Biochemist: How does a nanobody hold a site where acidic and basic side chains sit beside aromatic rings and exposed strand backbone? The target is a cupin type-2 domain-containing protein from Chloroflexota.

Target sequence: MVIKTLEEAKKMEPQYVWNIAEVVKNNPIPDDRKLTRTFLVDSKYCTALVVQAQPQKEPFIHIHKEHDEFLYILEGEGWAYIGDQKLEVKPGDLVYCPAGMEHGFFMPVKGVRLSIYGPPFDREHPDRVVPSGKDLV

Starting nanobody: QVQLVESGGGLVQAGGSLRLSCVVSGSISSIDSIGWYRQAPGKQRELVAAIFSSGRTFYVDSVKGRFTISKDNAKKTVYLQMNSLKPEDTADYFCNLVLRTSRGKEVWGQGTQVTVSS

A model of the two together, with the target as the first chain:
């Protein structure tokens, strides 16, 4: 029997399949946080994560200059702002936020979304511009 | 062109009731969602209650149990029943229509004043 080294352990198969309900169950949003992010994939071409958000009292509008973002709504209801449009969103909707376009949500109820960025999102140098200067959910 | 007209505001004593109406007119197949907002002097306009296309409702904590939002799709009208009114409910009340279809922009009404005297 060959004893696995630390290097062989690091080569173990990466995860390719997630159940989002289990991700939420295992990473519950704390009561004292407005939003949490659970990162699933950081590939050469994209980033995928689960966003959990507490109820909002007002819209939060921002821009990603160099990233397209897709958000699939798993839980919650409210309104999406995409450029000059405002549209009601609900579970099952896919929201497309092109790079350079103002976008955001106003969800007055607890929400869960799958977010996908392309190209990959740099968490240490986030591509996020807040035109109001007020960084809120 | 879609328009919203609010009515039902006025002066009422604390503890009283009012029923606001928001009538949607124009070429529209469904209302989808309506929010009732209020704006007191010197304050920002804030959401008070909403009714979504699903029929689910939302209320801010300060009005829960006192206010009821409802929708009549046949009349294209949304109501806000306001019971047990308090002086802090004094504000201009606005309805806001948001569609689920693409190219939708929100539509605002002109507002109706609610004044609650002690």
């Amino acid at each position: 029997m060959v004893i696995k080294t630390l290097e062989e352990a690091k080569k173990m198969e990466p995860q390719y399949v997630w159940n989002i309900a289990e991700v939420v169950k295992n990473n519950p949003i704390p009561d004292d946080r407005k939003l949490t992010r659970t990162f699933l994939v950081d590939s050469k071409y994209c980033t995928a994560l689960v966003v959990q958000a507490q109820p909002q009292k007002e819209p939060f509008i921002h821009i990603h200059k160099e990233h397209d973002e897709f958000l699939y709504i798993l839980e919650g209801e409210g309104w999406a702002y995409i450029g000059d449009q405002k549209l009601e969103v609900k579970p099952g909707d896919l929201v497309y936020c092109p790079a350079g376009m103002e976008h955001g949500f106003f969800m007055p109820v607890k929400g869960v979304r799958l977010s996908i960025y392309g190209p990959p999102f740099d968490r240490e140098h986030p591509d996020r511009v807040v035109p109001s200067g007020k960084d809120l959910v | 062109q879609v328009q919203l007209v609010e009515s039902g505001g006025g002066l009422v004593q604390a503890g009283g009731s009012l029923r606001l109406s928001c009538v949607v007119s124009g070429s529209i197949s469904s209302i989808d969602s309506i929010g009732w907002y209020r704006q007191a002097p010197g304050k920002q306009r804030e959401l008070v209650a909403a009714i979504f296309s699903s029929g689910r409702t939302f209320y801010v904590d300060s009005v829960k149990g006192r206010f009821t939002i409802s929708k009549d799709n046949a009349k294209k009208t949304v109501y806000l029943q306001m019971n047990s009114l308090k002086p802090e409910d004094t504000a201009d009340y606005f309805c806001n229509l948001v569609l689920r279809t693409s190219r939708g922009k929100e539509v605002w009404g002109q507002g109706t004043q609610v004044t609650v005297s002690s």

Structural biologist: It has to match charges, cover rings and pair with backbone all at once. Every structure and outcome here is a model's prediction, with nothing measured. Numbering runs sequentially along each chain.

Biochemist: What does the first step, Arg56 to Ser in CDR2, do to affinity?

Structural biologist: Raises it, in the prediction. Arginine rests against the target's Glu77, whereas serine hydrogen-bonds to it. A small donor may suit that carboxylate, though contacts also shift elsewhere. Ser56 joins the running best.

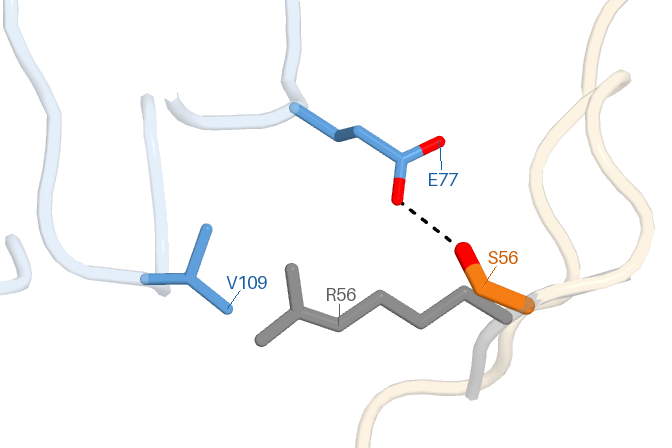
Arg56 to Ser near target Glu77 and Val109, with the old side chain gray, the new orange and target residues blue. Only one of the repeated predictions is pictured each time, with dashes for its possible hydrogen bonds; the text goes by what most predictions agree on, which may be fewer bonds.

Biochemist: Is Glu106 to Asp, in CDR3, going to bind worse?

Structural biologist: No, far better, as modelled. Both acids form a salt bridge with target Lys86, so that contact alone doesn't explain it. The shorter one may position the lysine better, since its hydrogen bond switches from the binder's Tyr37 to Asp106's CDR3 neighbour Asn96. This edit is carried forward too.

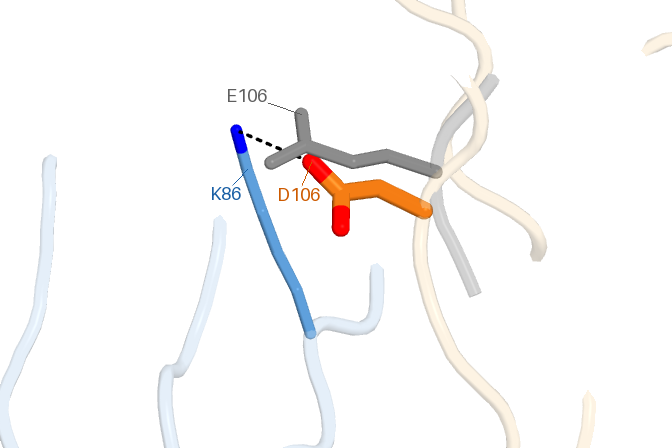
Glu106 to Asp beside target Lys86.

Biochemist: Would Phe52 to Lys, in CDR2, hurt binding?

Structural biologist: Yes, it's predicted to hurt badly, and no reliable pose emerges. The phenyl ring lies against target Glu77, Gly78, Trp79, Glu88 and Pro108. Despite the nearby acids, lysine probably cannot replace that broad surface.

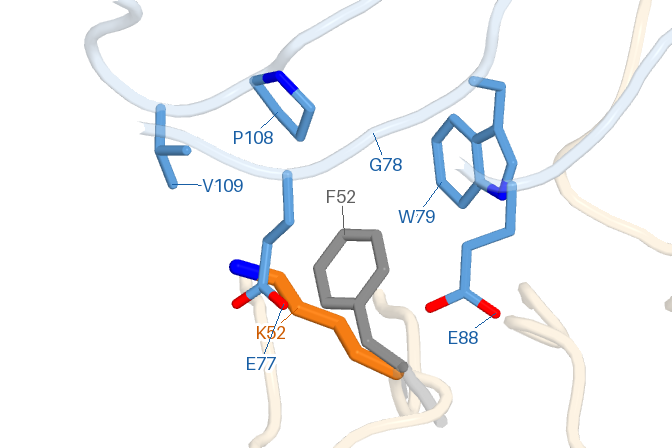
Phe52 to Lys, overlaid on the earlier pose, near target Glu77, Trp79, Glu88 and Pro108.

Biochemist: Does Arg103 to Tyr, in CDR3, bind less or more avidly than the running best?

Structural biologist: About equally, by prediction. Arginine only grazes target Gln85 and Leu87, and tyrosine just brushes Gln85, so little seems at stake. Arg103 stays.

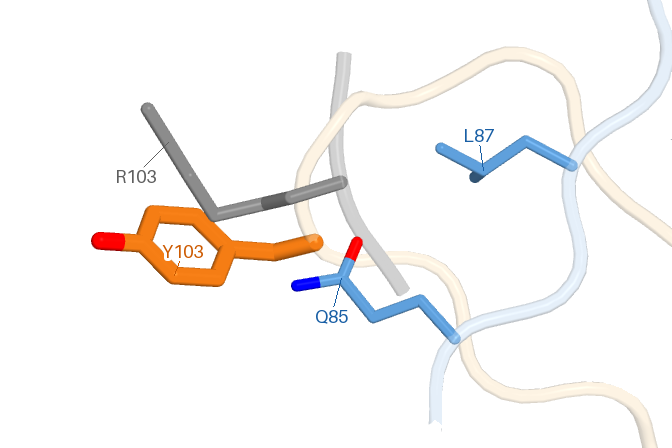
Arg103 to Tyr near target Gln85 and Leu87.

Biochemist: With Arg100 to Leu, also in CDR3, would the binder lose grip?

Structural biologist: Yes, its predicted grip loosens sharply, leaving no trustworthy pose. Arginine lies along target Glu88 and the like-charged Lys90, hydrogen-bonds to Glu88's backbone and forms a salt bridge with Asp93. Leucine's side chain can make neither polar link.

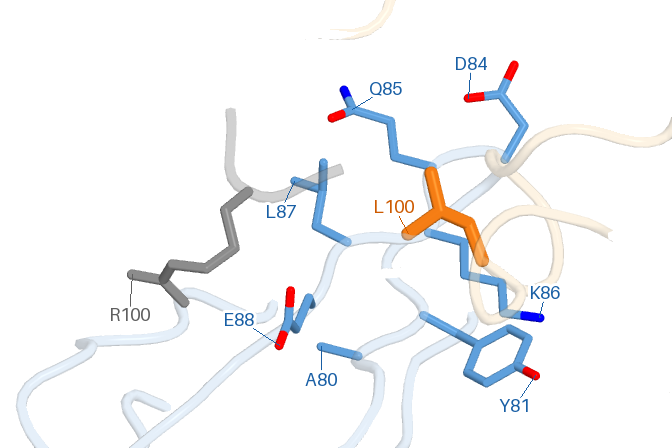
Arg100 to Leu, overlaid on the earlier pose, with target residues including Lys86, Leu87 and Glu88.

Biochemist: Is Ser33 to Gly, in CDR1, bad news for binding?

Structural biologist: Yes, very bad news in the model, which cannot settle on a pose. Serine hydrogen-bonds to target Trp79 and touches Glu88. Glycine removes the hydroxyl and may loosen the loop.

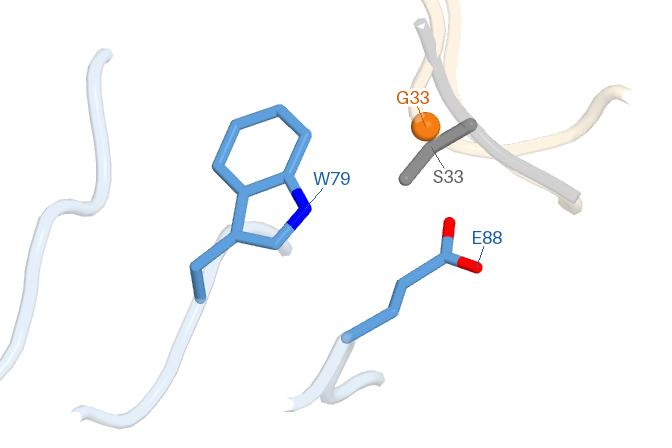
Ser33 to Gly beside target Trp79 and Glu88.

Biochemist: What does Ser33 to Pro do to affinity?

Structural biologist: Lowers it greatly, by prediction. Proline keeps the contact with target Glu88 but loses the bond to Trp79. Since flexible and rigid replacements both suffer, the missing hydroxyl is the likelier cause.

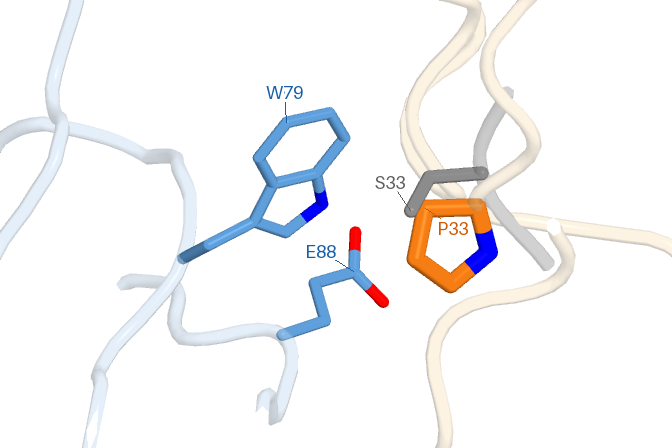
Ser33 to Pro beside target Trp79 and Glu88.

Biochemist: Is Phe58 to Met, in CDR2, going to bind worse?

Structural biologist: No, about equally, as computed. Methionine covers target Pro108 as the ring does, and also reaches Val109. Nonpolar contact seems sufficient here, but without a gain Phe58 stays.

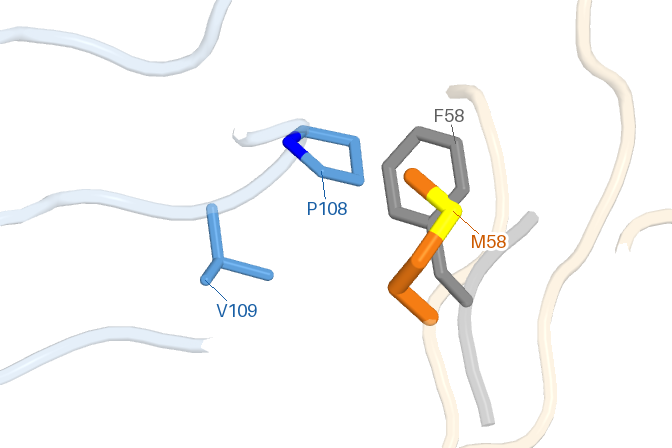
Phe58 to Met beside target Pro108 and Val109.

Biochemist: Would Ser53 to Phe, in CDR2, hurt?

Structural biologist: Yes, it's predicted to hurt a lot. Serine bonds to target Glu88 through both backbone and hydroxyl, and phenylalanine retains only the backbone bond. A bulky, nonpolar ring is probably a poor neighbour for that carboxylate.

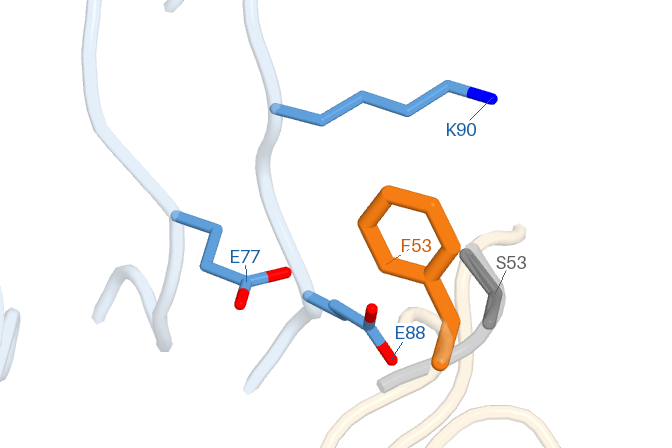
Ser53 to Phe near target Glu77, Glu88 and Lys90.

Biochemist: Does Ser56 to Glu bind less or more avidly?

Structural biologist: Less avidly, the model says. The hydrogen bond to target Glu77 gives way to two negative charges close together, which presumably repel. Serine remains the best of the three residues seen here.

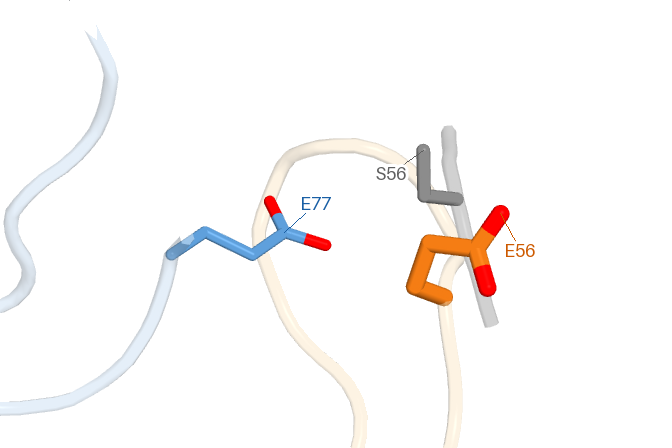
Ser56 to Glu beside target Glu77.

Biochemist: With Asn96 to Arg, in CDR3, would the grip loosen?

Structural biologist: Yes, the modelled grip loosens greatly. Asparagine hydrogen-bonds to target Lys86, while arginine presses a positive charge against that lysine. A new bond to the backbone of target Val137 apparently cannot compensate.

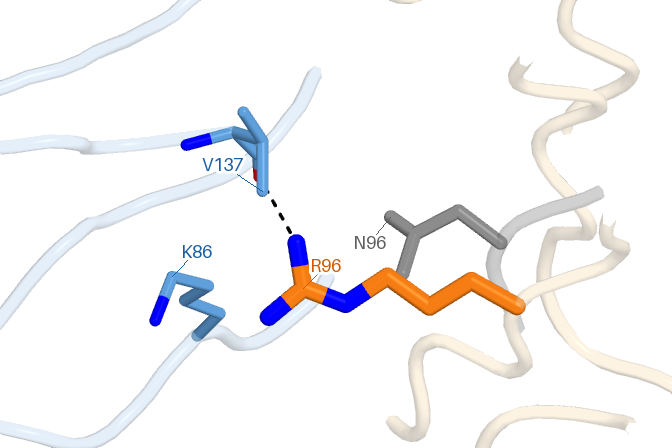
Asn96 to Arg near target Lys86 and Val137.

Biochemist: Is Arg100 to Asn bad news?

Structural biologist: Yes, predicted binding falls a long way. Asn100 makes a backbone hydrogen bond with target Glu88, but the Asp93 salt bridge goes, as does the backbone pairing of binder Leu99 with Glu88. Together with leucine, this suggests that arginine's reach and charge matter.

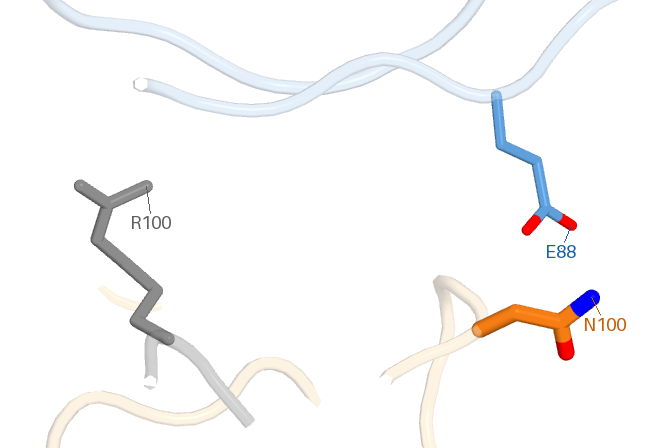
Arg100 to Asn beside target Glu88, with the old binder overlaid on the new pose.

Biochemist: What does Lys105 to Arg, in CDR3, do to affinity?

Structural biologist: Nothing meaningful; computed affinity holds steady. Either long, positive side chain leans on target Asp84 and forms a salt bridge with it. Lys105 stays.

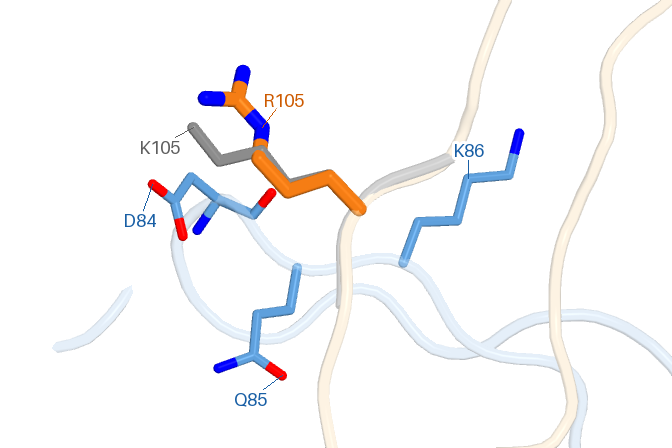
Lys105 to Arg near target Asp84, Gln85 and Lys86.

Biochemist: Is Val98 to Tyr, in CDR3, going to bind worse?

Structural biologist: Yes, far worse in the prediction. Valine nestles against target Trp79, Lys86, Leu87 and Glu88. Tyrosine reaches target Tyr81 but gives up Leu87 and Glu88, and binder Lys105 no longer rests on Asp84. The ring may be too large to let the loop sit close.

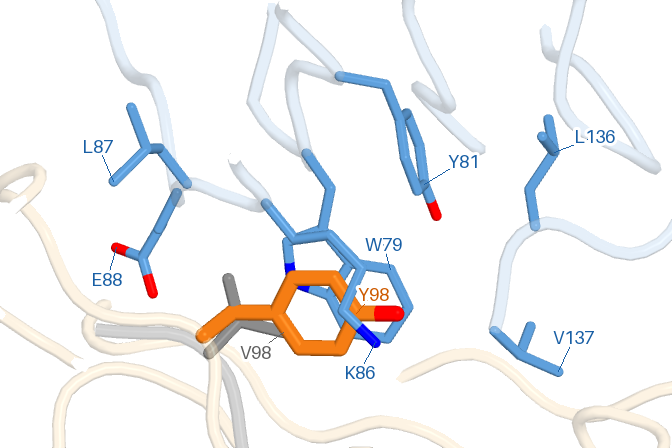
Val98 to Tyr among target Trp79, Tyr81, Lys86, Leu87 and Glu88.

Biochemist: Would Ser33 to His hurt?

Structural biologist: Yes, it's expected to hurt severely, and the pose becomes uncertain. Histidine can form hydrogen bonds, but probably cannot fit where serine meets target Trp79 and Glu88. Small size and a hydroxyl both seem to count.

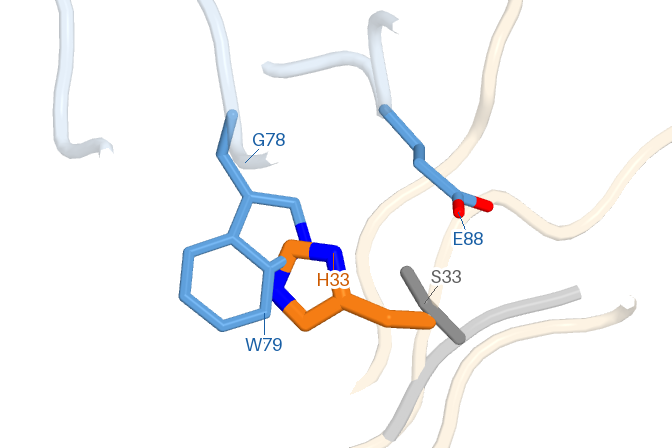
Ser33 to His, overlaid on the earlier pose, near target Gly78, Trp79 and Glu88.

Biochemist: Does Gly104 to Val, in CDR3, bind less or more avidly?

Structural biologist: About equally, as modelled. Glycine's backbone bonds to target Gln85 and Lys86, whereas valine makes no lasting contact, and binder Asp106 loses its salt bridge too. The contacts don't explain this tolerance. Gly104 stays.

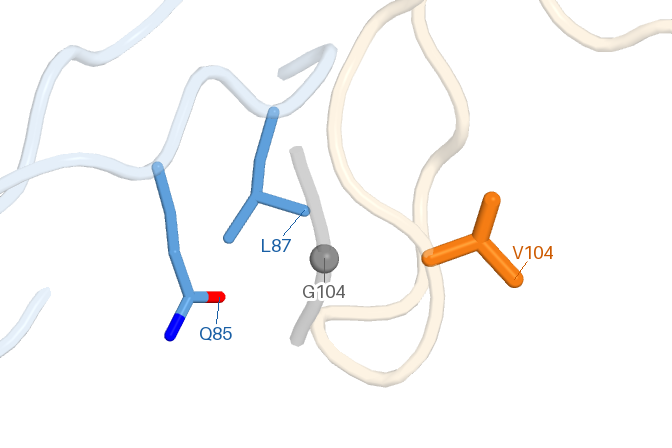
Gly104 to Val near target Gln85 and Leu87.

Biochemist: With Lys105 to Asn, would the binder lose grip?

Structural biologist: Yes, its predicted grip weakens drastically, with no dependable pose. Asparagine lacks the length and charge that lysine and arginine bring to target Asp84. The salt bridge may not be everything, though, since the Met58 variant loses it at no clear cost.

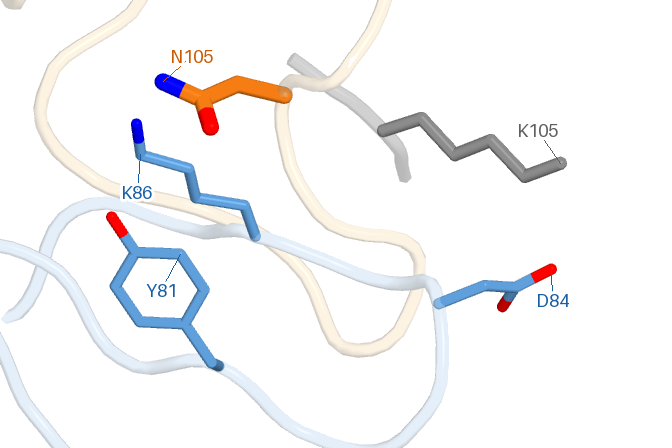
Lys105 to Asn, overlaid on the earlier pose, near target Tyr81, Asp84 and Lys86.

Biochemist: Which design comes out best overall?

Structural biologist: The one carrying Arg56 to Ser and Glu106 to Asp. It is predicted to bind far better than the start, with a confidently modelled interface.

Final nanobody: QVQLVESGGGLVQAGGSLRLSCVVSGSISSIDSIGWYRQAPGKQRELVAAIFSSGSTFYVDSVKGRFTISKDNAKKTVYLQMNSLKPEDTADYFCNLVLRTSRGKDVWGQGTQVTVSS

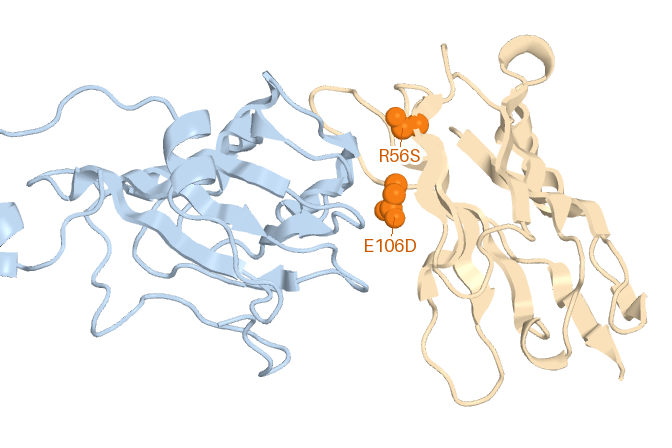
The whole final complex, target pale blue and binder pale orange, with the changed Ser56 and Asp106 side chains as orange spheres.

Biochemist: So what does this target want from a binder?

Structural biologist: The predictions favor aromatic Phe52 and compact Val98 against the target's Trp79 and Glu88, with small hydroxyl donors around them: Ser33 for Trp79, Ser53 for Glu88 and Ser56 for Glu77. In CDR3 they favor Arg100 reaching target Asp93, lysine or arginine at 105 facing Asp84, and neutral Asn96 plus the short acid Asp106 meeting Lys86.

Binder positions 58, 103 and 104 tolerate the replacements tried. The predictions argue against bulky rings at 33, 53 and 98, glycine or proline at 33, lysine at 52, shorter neutral residues at 100 and 105, and like charges facing the target's Glu77 or Lys86.